# Tuning a minibinder against a Hymenobacter STAS/SEC14 protein

The target is a STAS/SEC14 domain-containing protein from Hymenobacter.

Target sequence: MRIYYENQVGRSSEDALGFARLTYYHGSRKVEELRALLGHTTRLIARRGHGRLLIDQRLMLPFTPDEQRLVAQEWLPLMVLEGGYRFGAVVLAQDVFARLATATVVTAVRDLPMTYRYFDTESQAVAWLLST

Starting binder: DDDDDDDMEEELDEIIAELEEYLEEEGLLSYKFVRNLFKSFKKRLRSFLKEYSKDFDLEEFREILEEKKESFIEFVKAYFQ

The two are predicted to dock like this:
Amino acid sequence: MRIYYENQVGRSSEDALGFARLTYYHGSRKVEELRALLGHTTRLIARRGHGRLLIDQRLMLPFTPDEQRLVAQEWLPLMVLEGGYRFGAVVLAQDVFARLATATVVTAVRDLPMTYRYFDTESQAVAWLLST
Amino acid sequence: DDDDDDDMEEELDEIIAELEEYLEEEGLLSYKFVRNLFKSFKKRLRSFLKEYSKDFDLEEFREILEEKKESFIEFVKAYFQ
């Protein structure tokens, strides 16, 4: 695994199996650092060309309403348009509220041409991404 | 004060009862995944009340609870698609 970008919010990295990874760290987030991490993730997935992202949310605190808007209205449209994003595999957060906040975002973007799925484990998420 | 905490606890209990009734009517409680998630959700809501009861008035709290209920329902629906 090769780290492409890292800050206090998390890291964007390249998996040896050819897909991109977005890993959220535990802790509250500054919006500028979240935006930077997400922007770098867009550039990484565009470079890979396969449109596959593993999103590790296991340690992630719930998205705030402002963060939900950022992800749904700014980042995910850009991921599709510029990143070629097609398949997102979410490894479920430990915090139930974080799981629900992510589901709100996914519902808000259901008209975008991409597929999200939720998984209890990283290995299940990887297996699914490799099958697409 | 203590009266506000009691009122918020009543709202929380009401939302839990409403969600349970919905899940039962939809047959969703037959799935182990849903039962486990619902148990975790209830526990998380009570933890939220204890942690943040002073940050909200009763109306704001009601709105948050309703949002969490709807989010739970949407998550369960998405999980089975």
């Amino acid at each position: 695994m090769r780290i492409y970008y890292e800050n206090q919010v998390g890291r964007s990295s390249e998996d040896a199996l050819g897909f991109a990874r977005l890993t959220y760290y535990h802790g509250s987030r500054k919006v500028e650092e979240l935006r930077a991490l997400l922007g770098h993730t867009t550039r990484l997935i565009a470079r890979r060309g396969h449109g596959r992202l593993l999103i590790d949310q296991r340690l992630m605190l719930p998205f705030t309403p402002d963060e939900q808007r950022l992800v749904a209205q700014e980042w995910l449209p850009l991921m599709v348009l510029e990143g070629g994003y097609r398949f997102g595999a979410v490894v479920l957060a430990q915090d139930v509220f974080a799981r629900l906040a992510t589901a709100t975002v996914v519902t808000a973007v259901r008209d975008l041409p991409m597929t999200y799925r939720y998984f209890d484990t990283e290995s299940q998420a990887v297996a699914w991404l490799l099958s697409t | 004060d203590d009266d506000d905490d009691d009122d918020m606890e009543e709202e929380l209990d009401e939302i839990i009862a409403e969600l349970e009734e919905y899940l039962e009517e939809e047959g969703l409680l037959s799935y182990k995944f849903v039962r486990n998630l619902f148990k975790s959700f209830k526990k998380r809501l009570r933890s939220f009340l204890k942690e943040y009861s002073k940050d909200f008035d009763l109306e704001e709290f009601r709105e948050i609870l309703e949002e969490k209920k709807e989010s739970f329902i949407e998550f369960v629906k998405a999980y089975f698609q």

Every structure and every effect on binding here comes from computational prediction, and none is measured.

## Helix 3 and the target's helical face

Step 1 makes the replacement F75L in binder helix 3, and the variant is predicted to bind far tighter than the starting design. F75 lies against target L92, L100, A103 and Y118. Leucine keeps the last three and trades L92 for R99, while binder F41 loses touch with target F97. A smaller aliphatic side chain probably fits against this target helix better than a rigid ring. This variant becomes the baseline, the best design so far, on which new replacements are made.

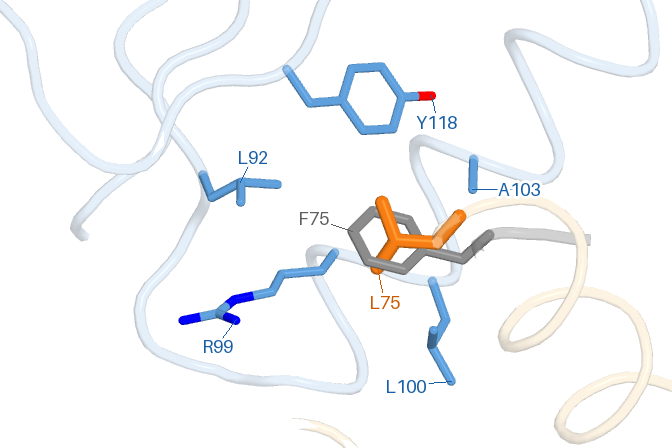
F75L, with the old side chain in gray, the new one in orange, and target L92, R99, L100, A103 and Y118 in blue. Here and below, any dashes link polar atoms that lie close in one sampled model; some don't hold up in repeat predictions, and the text doesn't count them.

Step 2 tries S71G, one turn earlier on helix 3, and predicted affinity is greatly diminished versus the baseline. Serine rests against target L100 and hydrogen bonds to T104, whereas the glycine variant cannot be placed reliably on the target. Glycine removes the hydroxyl and tends to loosen helices, and either could matter. S71 stays.

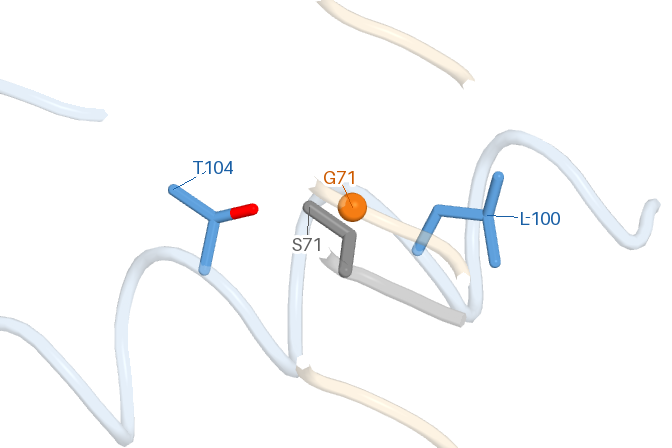
S71G beside target L100 and T104.

## Helix 2 and the patch around target Y118

Step 3 puts L37N into helix 2, giving a binder expected to be much looser than the baseline. Leucine only grazes target V96 and R99, yet with asparagine no convincing complex emerges. Such light contacts do not explain so large a drop in this sequence, and the baseline keeps its leucine.

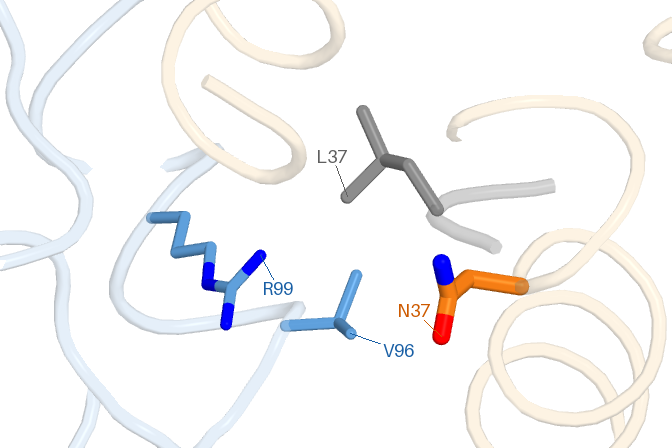
L37N laid onto the earlier design's pose, near target V96 and R99.

Step 4 combines L45A in helix 2 with A78L in helix 3. Against the baseline, the variant ranks higher for predicted binding. Shortening binder position 45 leaves only a marginal contact with target F97, while position 78, which touched just Y118, now also reaches target A103 and V106. Binder S40 picks up target V96, and binder F41 regains F97. Leucine plausibly fills a hydrophobic patch that alanine leaves open, but the effects of the two replacements cannot be separated. Both carry forward.

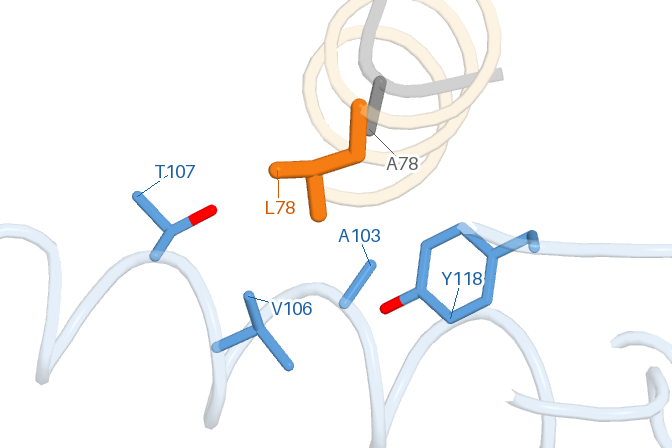
A78L among target A103, V106, T107 and Y118.

## Contacts with target T107, V96 and F97

Step 5 tests E74N on helix 3, and its computed affinity is about on par with the baseline. Glutamate and asparagine both lean on target T107, which suggests that the negative charge contributes little there. With no gain, the baseline keeps E74.

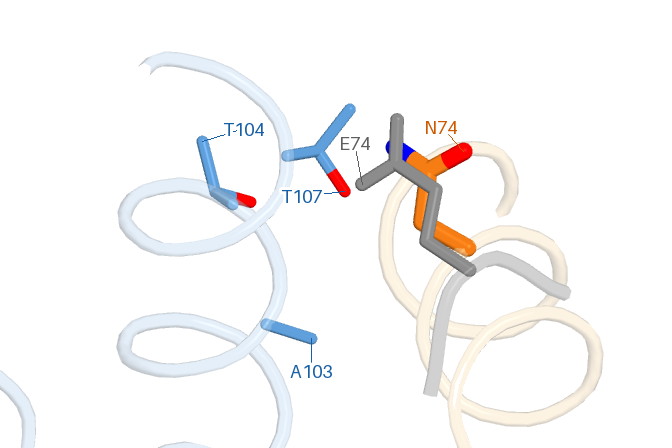
E74N facing target A103, T104 and T107.

Step 6 introduces L37Y, and the modelled binding compares very unfavorably with the baseline. In place of leucine's faint contact with target V96 and R99, there is no dependable bound arrangement at all. A bulky ring may be hard to accommodate at this spot on helix 2, though no reliable structure confirms a clash. The replacement is dropped.

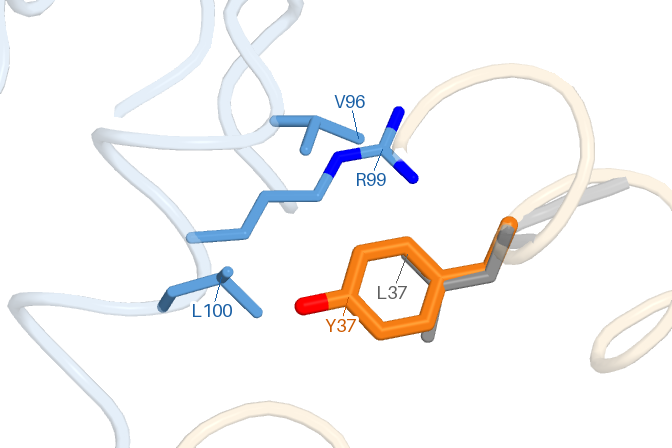
L37Y overlaid on the earlier design's pose, with target V96, R99 and L100.

Step 7 pairs F48I in helix 2 with E74Q in helix 3, and the variant is predicted to bind far more weakly than the baseline. Binder position 48 still meets target F97 and position 74 still meets target T107, so the contacts do not account for the loss. Since position 74 tolerates a similar amide in step 5, suspicion falls on losing the aromatic pairing of F48 with F97, but F48I is not tested alone. Neither is kept.

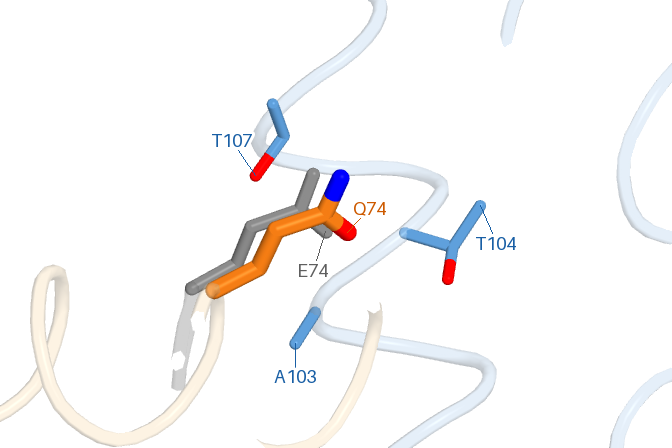
E74Q next to target A103, T104 and T107.

## Along helix 3 to the binder's tail

Step 8 makes L78M in helix 3 and Q81R in the terminal loop, and predicted affinity falls far below the baseline. Methionine holds on to target V106 and Y118 but gives up A103. Q81 brushes target Y116, whereas arginine finds no lasting partner. Binder S40 also loses target V96, and binder L75 loses target L100. The thinner packing may explain the result, whichever replacement causes it, and both are discarded.

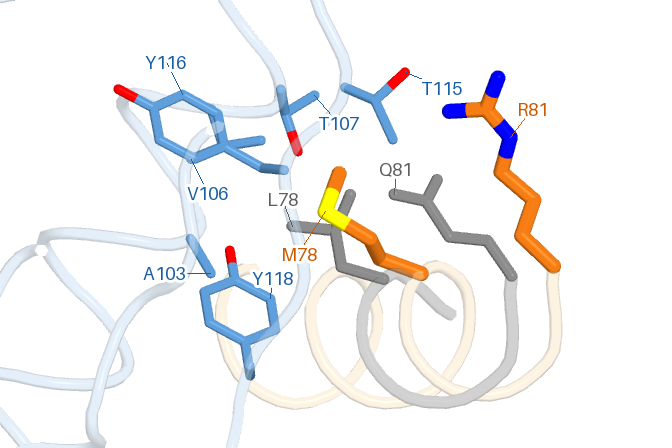
L78M and Q81R with target A103, V106, T107, T115, Y116 and Y118.

Step 9 tries K68M on helix 3, and the binder is expected to be far looser than the baseline. Lysine lies against target F97 and L100, so methionine looks like a reasonable match, yet the variant has no trustworthy docked position. Lysine may suit this site because its carbon chain can pack while its charged tip stays in water. K68 remains.

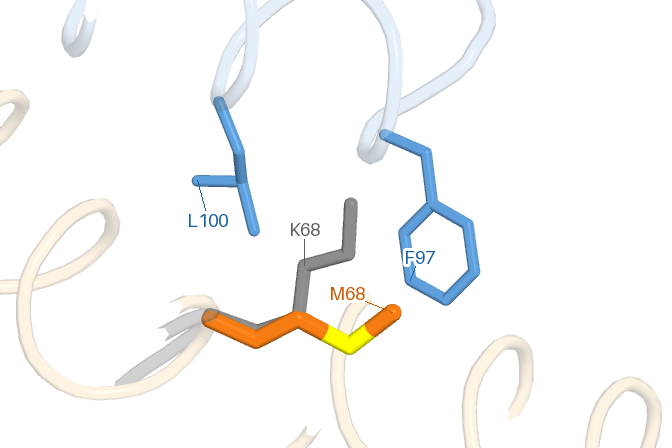
K68M beside target F97 and L100.

Step 10 makes S71E, which ranks far below the baseline for predicted binding. Serine's contact with target L100 and hydrogen bond to T104 again give way to an uncertain complex. With both glycine and the longer, charged glutamate faring badly, this helix 3 site seems to need a small side chain that can hydrogen bond at close range. Serine is retained.

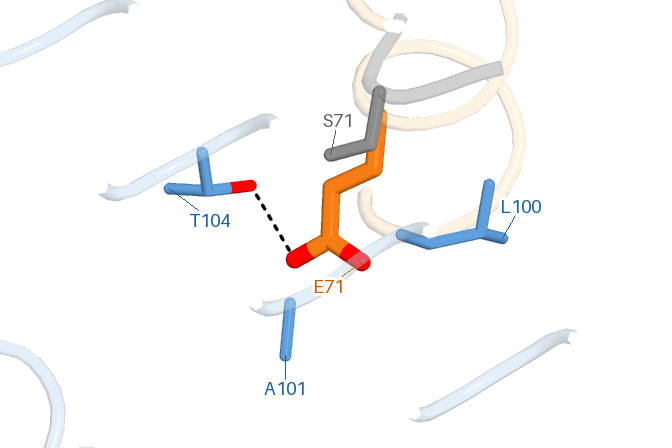
S71E with target L100, A101 and T104.

## Around target L92 and Y118

Step 11 tests Y79T near the end of helix 3, and computed affinity declines sharply from the baseline. Tyrosine only skims target Y118, and threonine makes no consistent contact, although binder F72 now reaches target L100. These small changes leave the loss unexplained. The ring might support the binder's own fold, and it stays.

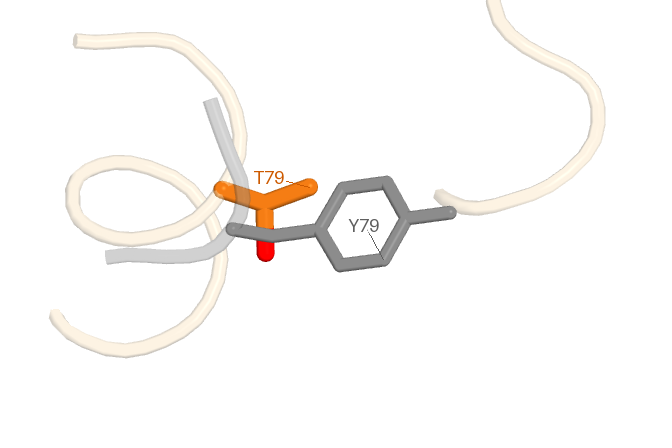
Y79T with the old binder laid onto the new pose, and no target residue close enough to be drawn.

Step 12 places F33H in helix 2, and modelled binding is much less favorable than the baseline's. Phenylalanine's glancing contact with target L92 disappears, binder S40 loses target V96, and binder F72 gains target L100. As with binder Y79, the penalty is out of proportion to the direct contact, so the more polar histidine may disturb how the helices sit. F33 is kept.

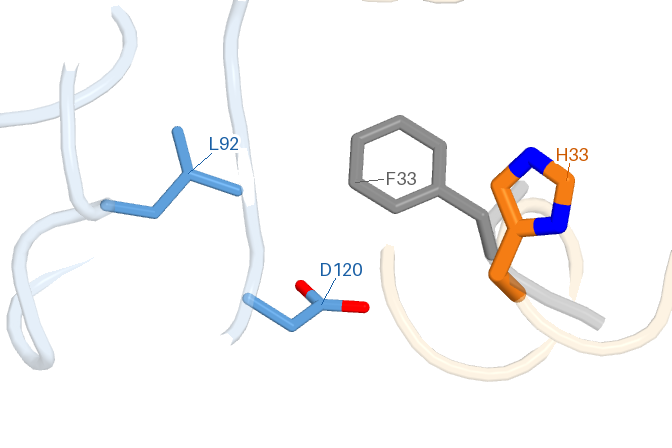
F33H near target L92 and D120.

Step 13 tries L75E on helix 3, and the variant is predicted to bind far more weakly than the baseline. Leucine nestles among target R99, L100, A103 and Y118, while glutamate yields no credible complex. Even with an arginine nearby, burying a carboxylate in this largely nonpolar site probably costs too much. L75 stays.

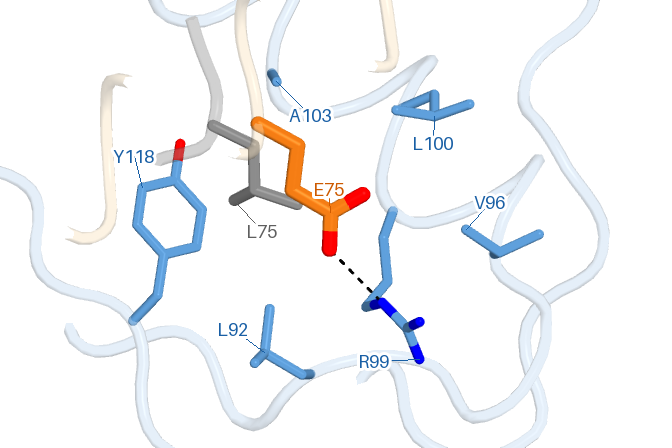
L75E among target L92, V96, R99, L100, A103 and Y118.

## Target R99 and the threonines T104 and T107

Step 14 combines S40E and A45G in helix 2 with E74M in helix 3, and predicted affinity improves over the baseline. E40 keeps serine's contact with target V96 and adds a salt bridge to R99. G45, like alanine, hardly reaches target F97. M74 covers target T104 as well as T107, and binder L37 now settles against target V96. The charge pair and the wider packing are both plausible contributors, and all three replacements carry forward.

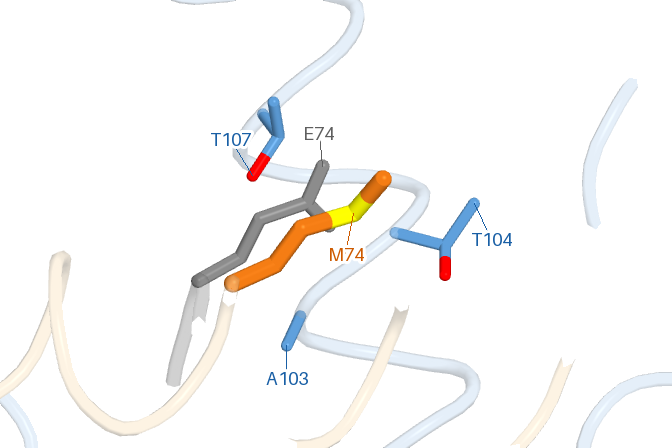
E74M facing target A103, T104 and T107.

Step 15 makes M74N alone, giving a binder expected to be looser than the baseline. Asparagine retains target T107 but loses T104, and binder R44 stops packing against target D95. Given that asparagine and glutamate are about equal in step 5, this suggests that methionine earns part of the gain in step 14, probably by spanning both threonines with its flexible, nonpolar chain. M74 stays.

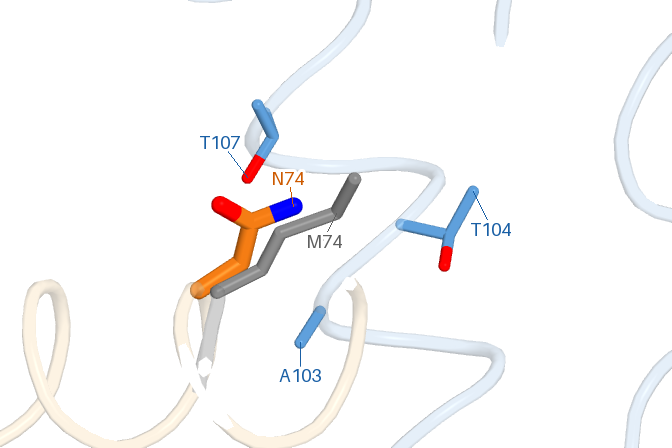
M74N beside target A103, T104 and T107.

Step 16 brings in F41W and F48H on helix 2 and M74F on helix 3, and the variant ranks far lower than the baseline for predicted binding. In the baseline, F41 touches target F97 and L100, F48 touches F97, and M74 bridges T104 and T107. The variant has no reliable placement to compare. Larger rings could crowd the interface and histidine could weaken the hydrophobic cover over F97, but the blame cannot be assigned. None is kept.

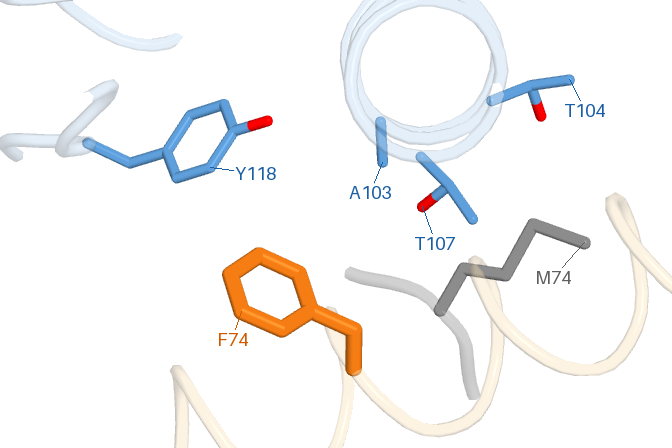
M74F with target A103, T104, T107 and Y118.

Step 17 changes helix 3 with M74E, L78I and Y79K, and computed affinity drops steeply from the baseline. Beforehand, M74 covers the two target threonines, L78 meets target A103, V106 and Y118, and Y79 by now rests on Y118 too. Afterwards the bound geometry is unresolved. Two new charges and a beta-branched residue could spoil this packing face, though their separate effects are unknown. The baseline stands.

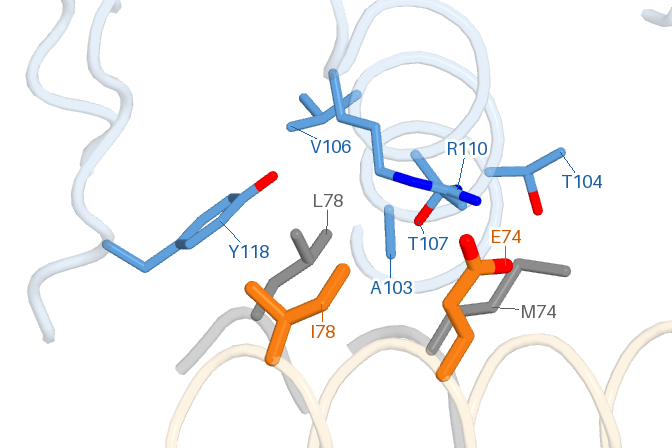
L78I and M74E laid onto the earlier design's pose, with target A103, T104, V106, T107, R110 and Y118.

Step 18 repeats L37N on helix 2, and modelled binding compares favorably with the baseline. Leucine's contact with target V96 is exchanged for a hydrogen bond from asparagine to target R99, and binder L75 no longer touches that arginine. The same replacement fares very badly in step 3, so the surrounding sequence matters. Perhaps binder E40 now holds R99 where asparagine can reach it, although positions 45, 74 and 78 have also changed since then. N37 is kept.

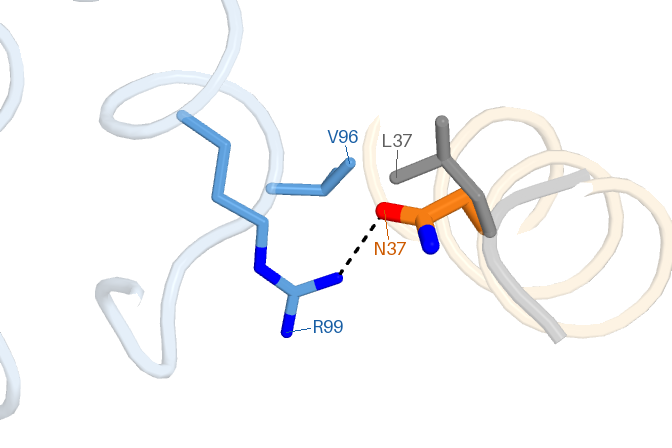
L37N beside target V96 and R99.

## The whole interface

The best design overall is the one from step 18, which carries L37N, S40E, L45G, E74M, F75L and A78L relative to the start. Its modelled interface is confident, and it is predicted to bind far better than the starting design.

Final binder: DDDDDDDMEEELDEIIAELEEYLEEEGLLSYKFVRNNFKEFKKRGRSFLKEYSKDFDLEEFREILEEKKESFIMLVKLYFQ

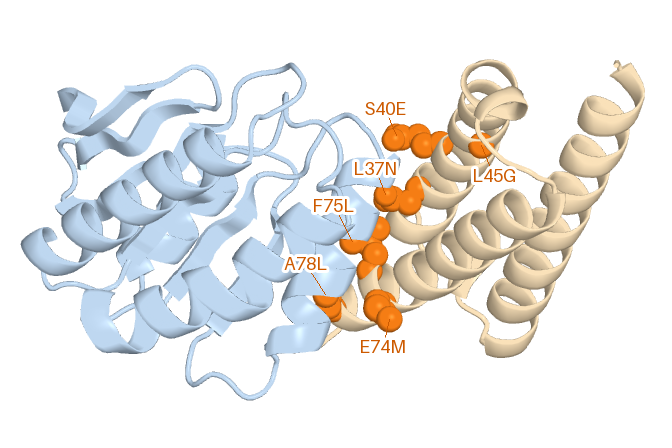
The final complex, with the target in pale blue, the binder in pale orange and the side chains that differ from the start as orange spheres.

The predictions favor a binder that lays aliphatic side chains along the target's helical face and the neighboring Y118. On binder helix 3, that means leucine at 75 against target L100, A103 and Y118, leucine at 78 against A103, V106 and Y118, and methionine at 74 across T104 and T107. A small serine at binder position 71 supplies the hydrogen bond to target T104. Binder F41, F48 and K68 surround target F97, while binder F72 adds to the cover over target L100.

Around that core, the predictions favor matched polar partners. Binder R44 forms a salt bridge with target D95, and binder Q81 hydrogen bonds to the backbone of target Y116. Target R99 takes both a salt bridge from binder E40 and a hydrogen bond from binder N37, with the asparagine helping only in the later sequence. Binder position 45 can do without a large side chain, at least alongside the replacements that accompany it.

The predictions argue against glutamate at binder position 75, glycine or glutamate at 71, methionine at 68 and tyrosine at 37. They also favor keeping binder F33 and Y79, since replacing them with histidine and threonine, respectively, is costly even though they hardly touch the target when tested.